Mutations in a minibinder against Darcynin

The target was the bacterial protein Darcynin, used with this sequence: MTATTELNHVYFMLLKTTASWLQIPTLQRFEFIDEIIKPILDRHPAVKMRFFDSEAFLGRFTDVMRWETADIKEYQALVEQLRETLFWGTYFEIVEIVPASENAYAIFNEVSSISELVK

The binder started as this 70-residue design: SSTENEEKAAEAMMELYRRWRNGELPLTEAEVREEARKIFGENYGSDDALFEMFYSMIIKDDPERRALLQ

Folding the sequences together gives this model.
């Protein structure tokens, strides 16, 4: 089995919907995502996104976006574009961004597997 | 225009969910989600991440769901 040696960088973006977002009609929400957000995502196919509703679990934030990429600069470029839209601060409050590295321990152990022969 | 088509897709997904919640559809939640994905795919393509974002907005902002959370 061929294992990846690149770290997968992950950013958990904790969001809280605002009154501005909740007061616009459903069609306008679809239009905003389709016309503003989707093109930004399409320009950065190396960055994968997942969206999760978290409101039932916590009061501090309502949603979590998980961003994944092997290329941090692609994430940074995407976020710079997102900051220029009403998503950032008007429709959603960016409560916190939690950076992480997926498979860091497993990738370290794969390199250490050669070293593991010492065990 | 595209606005009218988007409204039709949005309303179709919301109506599907509403009917399911009211017990009008003999479907599991997973089946309702799959039907919503088909509606989304017909209008926006097969981007799963974008679907999740749209679907969450319909569920989260559904008036009946919000009333239950109050």
């Amino acid at each position: 089995m061929t294992a990846t040696t690149e770290l997968n960088h992950v950013y958990f973006m904790l969001l809280k919907t605002t009154a501005s977002w909740l007061q616009i009609p459903t069609l306008q929400r679809f239009e905003f995502i389709d016309e503003i957000i989707k093109p930004i995502l399409d320009r950065h196919p190396a960055v994968k996104m997942r969206f999760f509703d978290s409101e039932a679990f916590l009061g501090r934030f309502t949603d979590v976006m998980r961003w994944e990429t092997a290329d941090i600069k692609e994430y940074q470029a995407l976020v710079e574009q997102l900051r220029e839209t009403l998503f950032w601060g008007t429709y959603f409050e960016i409560v916190e961004i939690v950076p992480a590295s997926e498979n860091a321990y497993a990738i370290f152990n794969e390199v250490s597997s050669i070293s593991e022969l010492v065990k | 225009s595209s606005t009218e088509n988007e409204e039709k897709a949005a309303e179709a997904m919301m109506e599907l969910y509403r009917r399911w919640r009211n017990g009008e559809l003999p479907l599991t939640e997973a089946e309702v989600r799959e039907e919503a994905r088909k509606i989304f795919g017909e209008n926006y393509g097969s981007d799963d991440a974008l679907f999740e974002m749209f679907y969450s907005m319909i569920i989260k902002d559904d008036p009946e769901r919000r009333a239950l959370l109050q």

The site included a helical stretch of the target where nonpolar Leu22, Leu27, Phe30, Ile33, Ile37 and Leu41 lay among Thr26, Arg29, Glu31, Asp34 and Lys38. Target strands added Arg50, Phe51, Asp53 and Asp63, among others. All structures and binding changes described here were predicted by computation, and none was observed in an experiment. Each trial made one mutation in the best design so far.

In trial 1, under Glu6 to Ile, the predicted affinity moved sharply upward. The starting binder could not be placed reliably on the target, whereas the mutant settled with Ile6, in its first helix, against target Phe30. A branched hydrocarbon probably suited that aromatic ring better than a carboxylate did. Ile6 was carried forward.

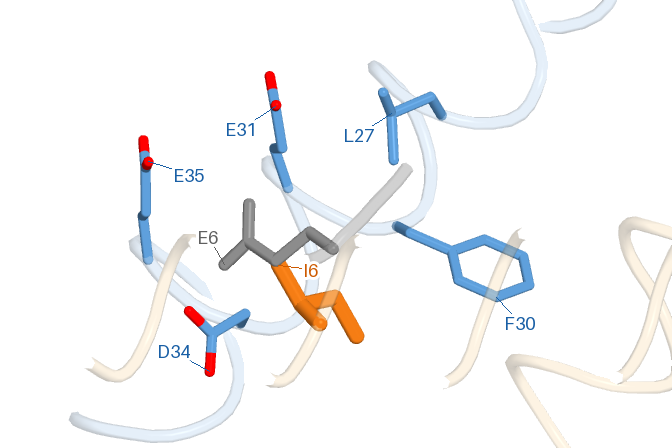
Glu6 to Ile, with the old side chain in gray, the new one in orange, and target Leu27, Phe30, Glu31, Asp34 and Glu35 in blue. In every panel, a dashed line is a polar contact in that particular model; the text goes by what most predictions agree on, which may be fewer bonds.

According to the prediction, Phe54 to Trp in trial 2 made the binder far worse at holding the target. Both residues reached from the third helix to target Phe30 and Ile33. Elsewhere, binder Met13 and Arg66 gained contacts, but binder Glu52 lost its packing against target Arg50, as did binder Met57 against target Phe30. The larger ring may have shifted the fit of the helix. Phe54 stayed.

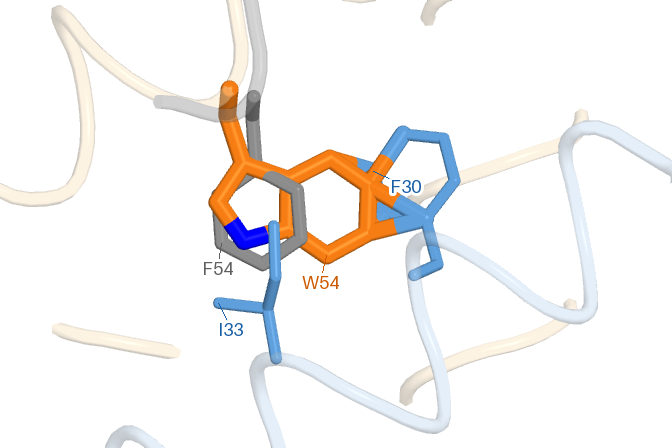
Phe54 to Trp, with target Phe30 and Ile33.

Trial 3 tested Phe54 to Met, and computed binding moved in neither direction. Methionine touched the same target residues, Phe30 and Ile33, suggesting that the position did not require an aromatic ring. The mutation was not kept.

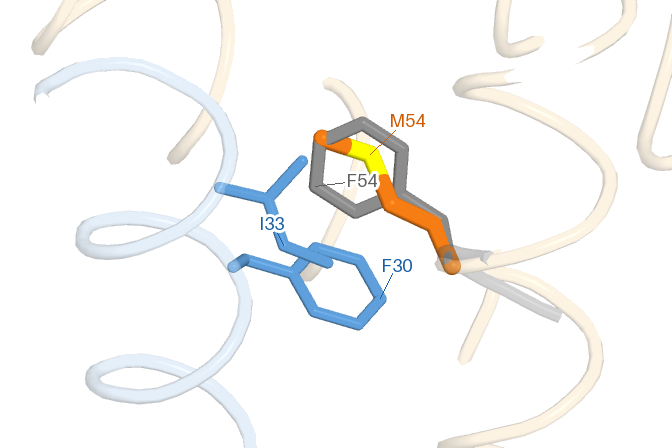
Phe54 to Met, with target Phe30 and Ile33.

In trial 4, the binder bearing Ile58 to Asp underperformed the best design so far in the prediction. Ile58, in the third helix, had rested on target Phe30, and aspartate touched both that ring and target Arg29. Binder Asp61 reached target Leu22 but lost its hydrogen bond to target Thr26. That loss, and the cost of putting a charge against a nonpolar ring, probably outweighed any attraction to the arginine. Ile58 stayed.

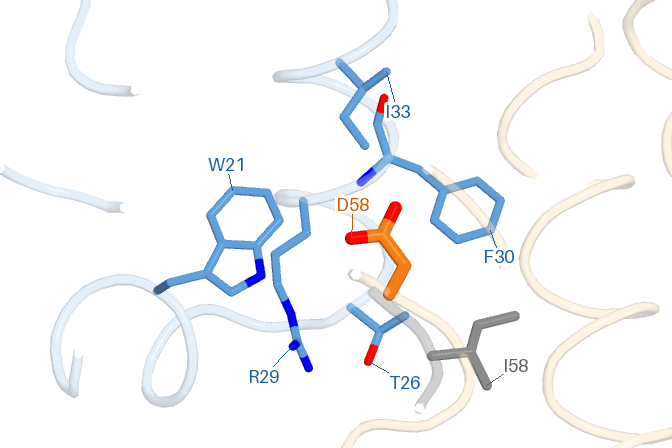
Ile58 to Asp, with the old binder overlaid on the new pose near target Thr26, Arg29 and Phe30.

In trial 5, Glu7 to Val did not appreciably alter predicted binding. Glu7, in the first helix, lay against target Leu27 and near the like charge of target Glu31. Valine kept the leucine contact and removed the charge, so the repulsion had apparently cost little. Glu7 was retained.

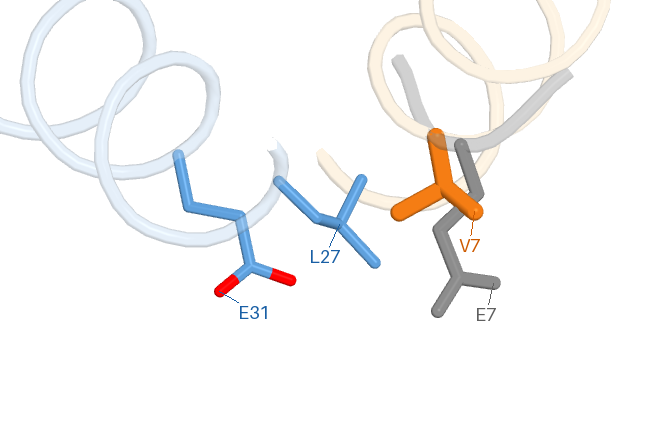
Glu7 to Val, with target Leu27 and Glu31.

Under Tyr44 to Asn in trial 6, the modelled affinity moved downward. From the second helix, tyrosine had hydrogen-bonded to target Asp34 and leaned on both that residue and target Lys38. Asparagine, presumably too short to span the gap, made no lasting contact, and binder Ser2 also lost its hydrogen bond to target Asp34. Tyr44 stayed.

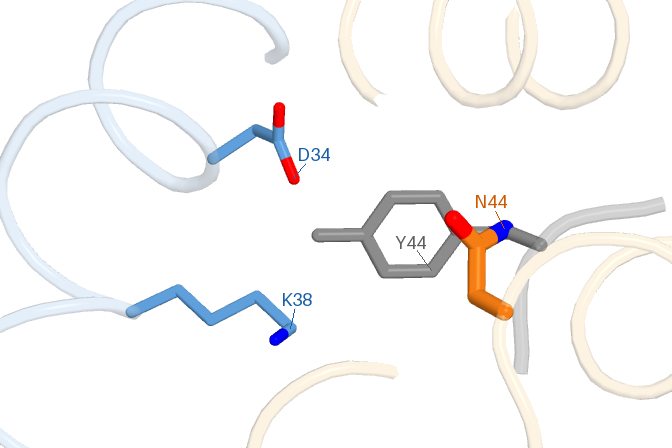
Tyr44 to Asn, with target Asp34 and Lys38.

In trial 7, Glu52 to Tyr was predicted to make the binder far worse at holding the target. Glu52, in the third helix, had fitted against target Arg50 and Phe51, forming a salt bridge with the first and a hydrogen bond to the backbone of the second. With tyrosine, the binder's placement became uncertain. A bulky neutral ring probably could not replace a carboxylate serving both roles, and it was rejected.

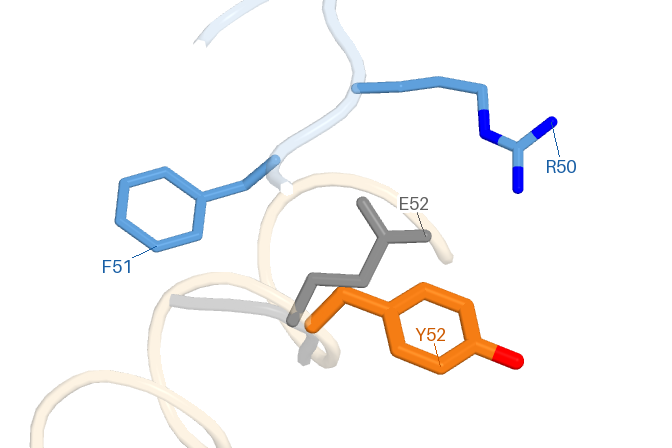
Glu52 to Tyr, with target Arg50 and Phe51.

For Met57 to Ser, in trial 8, the direction of predicted binding was upward. Methionine had extended from the third helix across target Trp21, Arg29, Phe30 and Ile33. Serine touched only the arginine and hydrogen-bonded to it through the backbone, while binder Met13 gained contact with target Phe30 and binder Lys60 with target Leu22. The smaller residue may have let the binder seat more closely. Ser57 joined Ile6 in the best design so far.

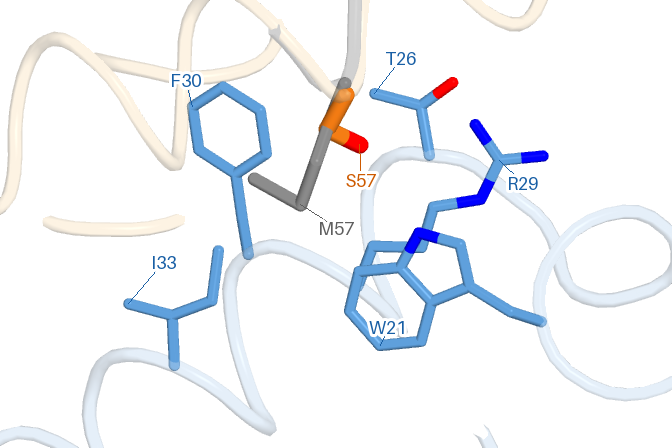
Met57 to Ser, with target Trp21, Arg29, Phe30 and Ile33.

The binder bearing Ser56 to Pro, in trial 9, fell behind the best design so far in computed binding. Proline still lay against target Phe51 and Asp53 but lacked serine's hydrogen bond to the aspartate, and binder Lys60 lost its salt bridge to that same residue. Having no backbone amide hydrogen, proline may also have disturbed the third helix. Ser56 stayed.

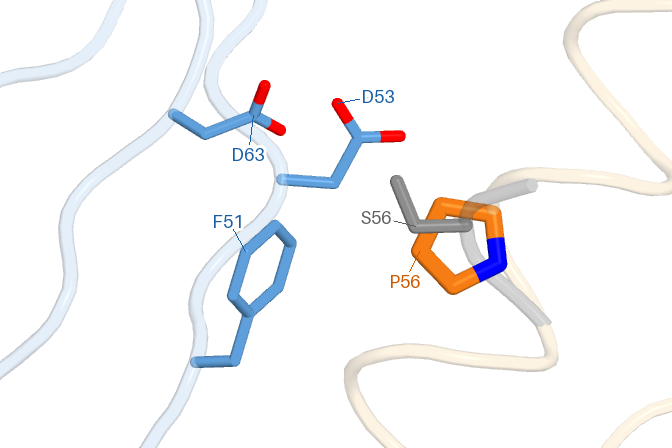
Ser56 to Pro, with target Phe51, Asp53 and Asp63.

In trial 10, Ala10 to Pro greatly reduced predicted binding. Alanine had sat against target Phe30, and the mutant had no dependable position on the target. A proline within the first helix likely distorted the segment that also carried binder Ile6 and Met13 to that ring. Ala10 was retained.

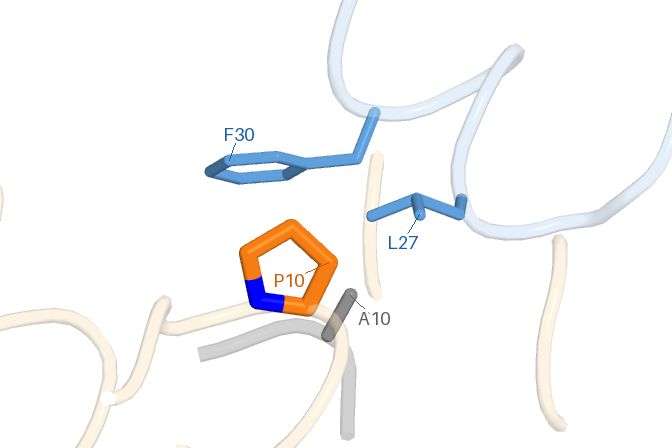
Ala10 to Pro, with target Leu27 and Phe30.

Under Ser57 to Tyr in trial 11, the expected affinity moved steeply downward. Tyrosine gave up serine's contacts with target Arg29, touching target Trp21, Phe51 and Phe92 and hydrogen-bonding to target Asp63 instead. Meanwhile binder Met13 left target Phe30, binder Lys60 left target Thr17, and binder Ser56 lost its hydrogen bond to target Asp53. The large ring seemed to make its own contacts at the expense of the surrounding interface. Ser57 stayed.

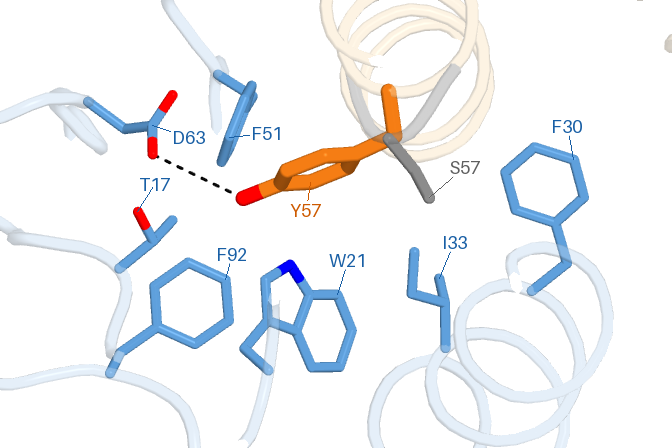
Ser57 to Tyr, with target Trp21, Phe51, Asp63 and Phe92.

According to the prediction, Lys60 to Tyr in trial 12 left the binder about as good at holding the target. Lysine, in the third helix, had formed salt bridges with target Asp53, Glu55 and Asp63. Tyrosine traded these for packing and a hydrogen bond with target Asp63, while keeping contact with target Thr17 and Leu22. Binder Ser57 gained a hydrogen bond to target Arg29, and binder Ser56 lost packing against target Asp53. Gains and losses may have cancelled, and Lys60 was kept.

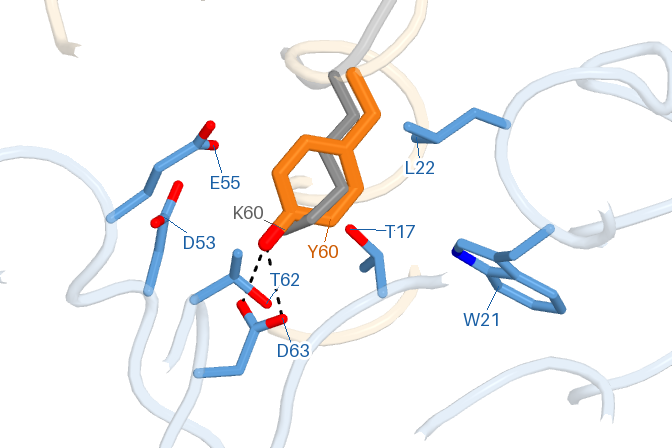
Lys60 to Tyr, with target Thr17, Leu22, Asp53, Glu55 and Asp63.

Trial 13 tested Leu50 to Phe, and the direction of modelled binding was downward. Leucine, in the third helix, had touched target Lys38 and Leu41. Phenylalanine kept both and added target Ile33 and Met49, so the contacts did not explain the decline. Leu50 stayed.

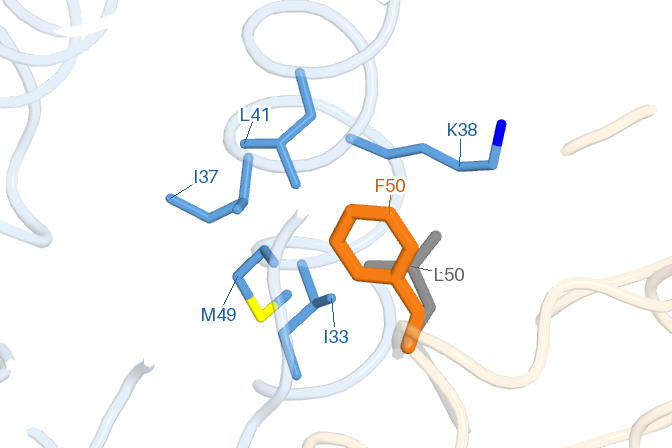
Leu50 to Phe, with target Ile33, Lys38, Leu41 and Met49.

In trial 14, the binder bearing Met13 to Ile was predicted to underperform the best design so far. Methionine had stretched from the first helix to target Phe30, whereas isoleucine found no consistent partner. Both are nonpolar, so the difference probably lay in methionine's longer, more flexible chain. Met13 was retained.

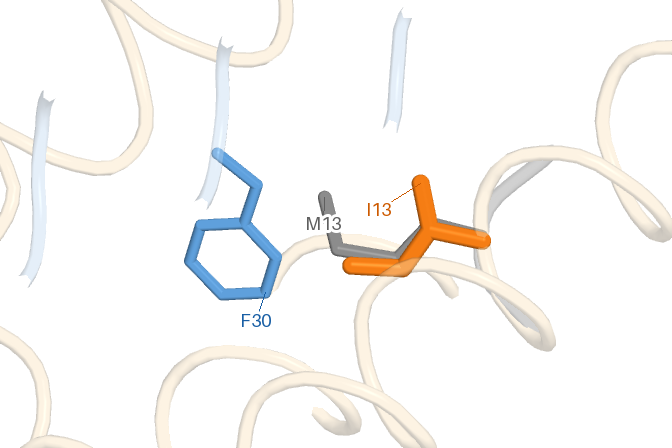
Met13 to Ile, with target Phe30.

In trial 15, Phe54 to Ala strongly boosted predicted binding. Phenylalanine had contacted target Phe30, Ile33 and Asp34, and alanine met only the first. However, binder Leu50 now reached target Ile33 and binder Ser57 gained a hydrogen bond to target Arg29, although binder Ser56 lost packing against target Asp53. Relief of crowding would fit the whole series, with tryptophan far worse and the still sizeable methionine neutral, though those two were tried before Ser57 was present. Ala54 was carried forward.

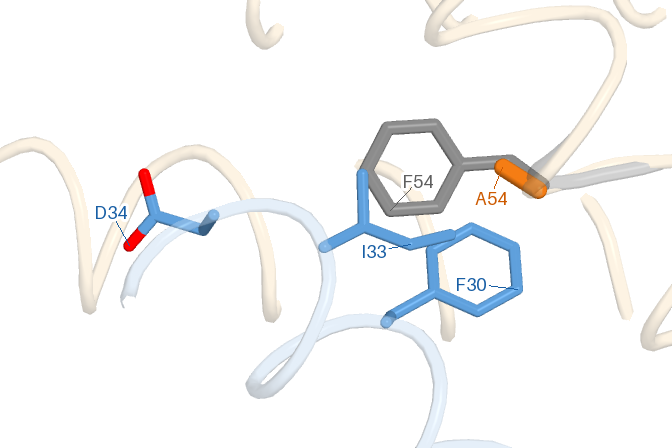
Phe54 to Ala, with target Phe30, Ile33 and Asp34.

Under Met14 to Leu in trial 16, the computed affinity hardly moved. Either side chain lay against target Thr26 from the first helix, suggesting that these similarly sized nonpolar residues served equally well. Met14 stayed.

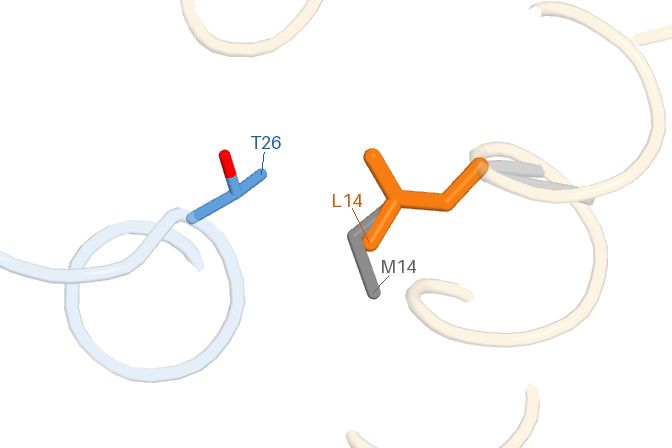
Met14 to Leu, with target Thr26.

The best design overall carried Glu6 to Ile, Met57 to Ser and Phe54 to Ala. It had a confidently modelled interface and ranked far above the start in predicted binding.

Its sequence was: SSTENIEKAAEAMMELYRRWRNGELPLTEAEVREEARKIFGENYGSDDALFEMAYSSIIKDDPERRALLQ

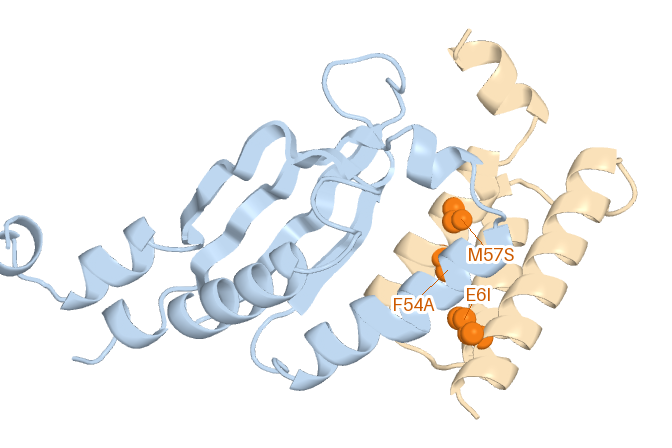
The whole final complex, with the target in pale blue, the binder in pale orange, and the changed side chains Ile6, Ala54 and Ser57 as orange spheres.

The predictions favored a binder that surrounded target Phe30 with nonpolar side chains: isoleucine at binder positions 6 and 58, alanine at 10 and 54, and a long methionine at 13. They favored small residues at 54 and 57, where Ser57 engaged target Arg29. Binder Met53 lay among target Ile33, Ile37, Phe51, Met65, Phe87 and Phe92, although no trial tested its importance.

Around that core, the predictions favored binder Glu52 for target Arg50 and the Phe51 backbone, binder Tyr44 for target Asp34, and binder Ser56 for target Asp53. Binder positions 7, 14 and 60 each tolerated the one alternative tried. The changes to avoid in the binder, on these predictions, were proline at 10 or 56, aspartate at 58, shorter side chains at 13 or 44, and added aromatic bulk at 50, 52, 54 or 57, even where the larger residue touched more of the target.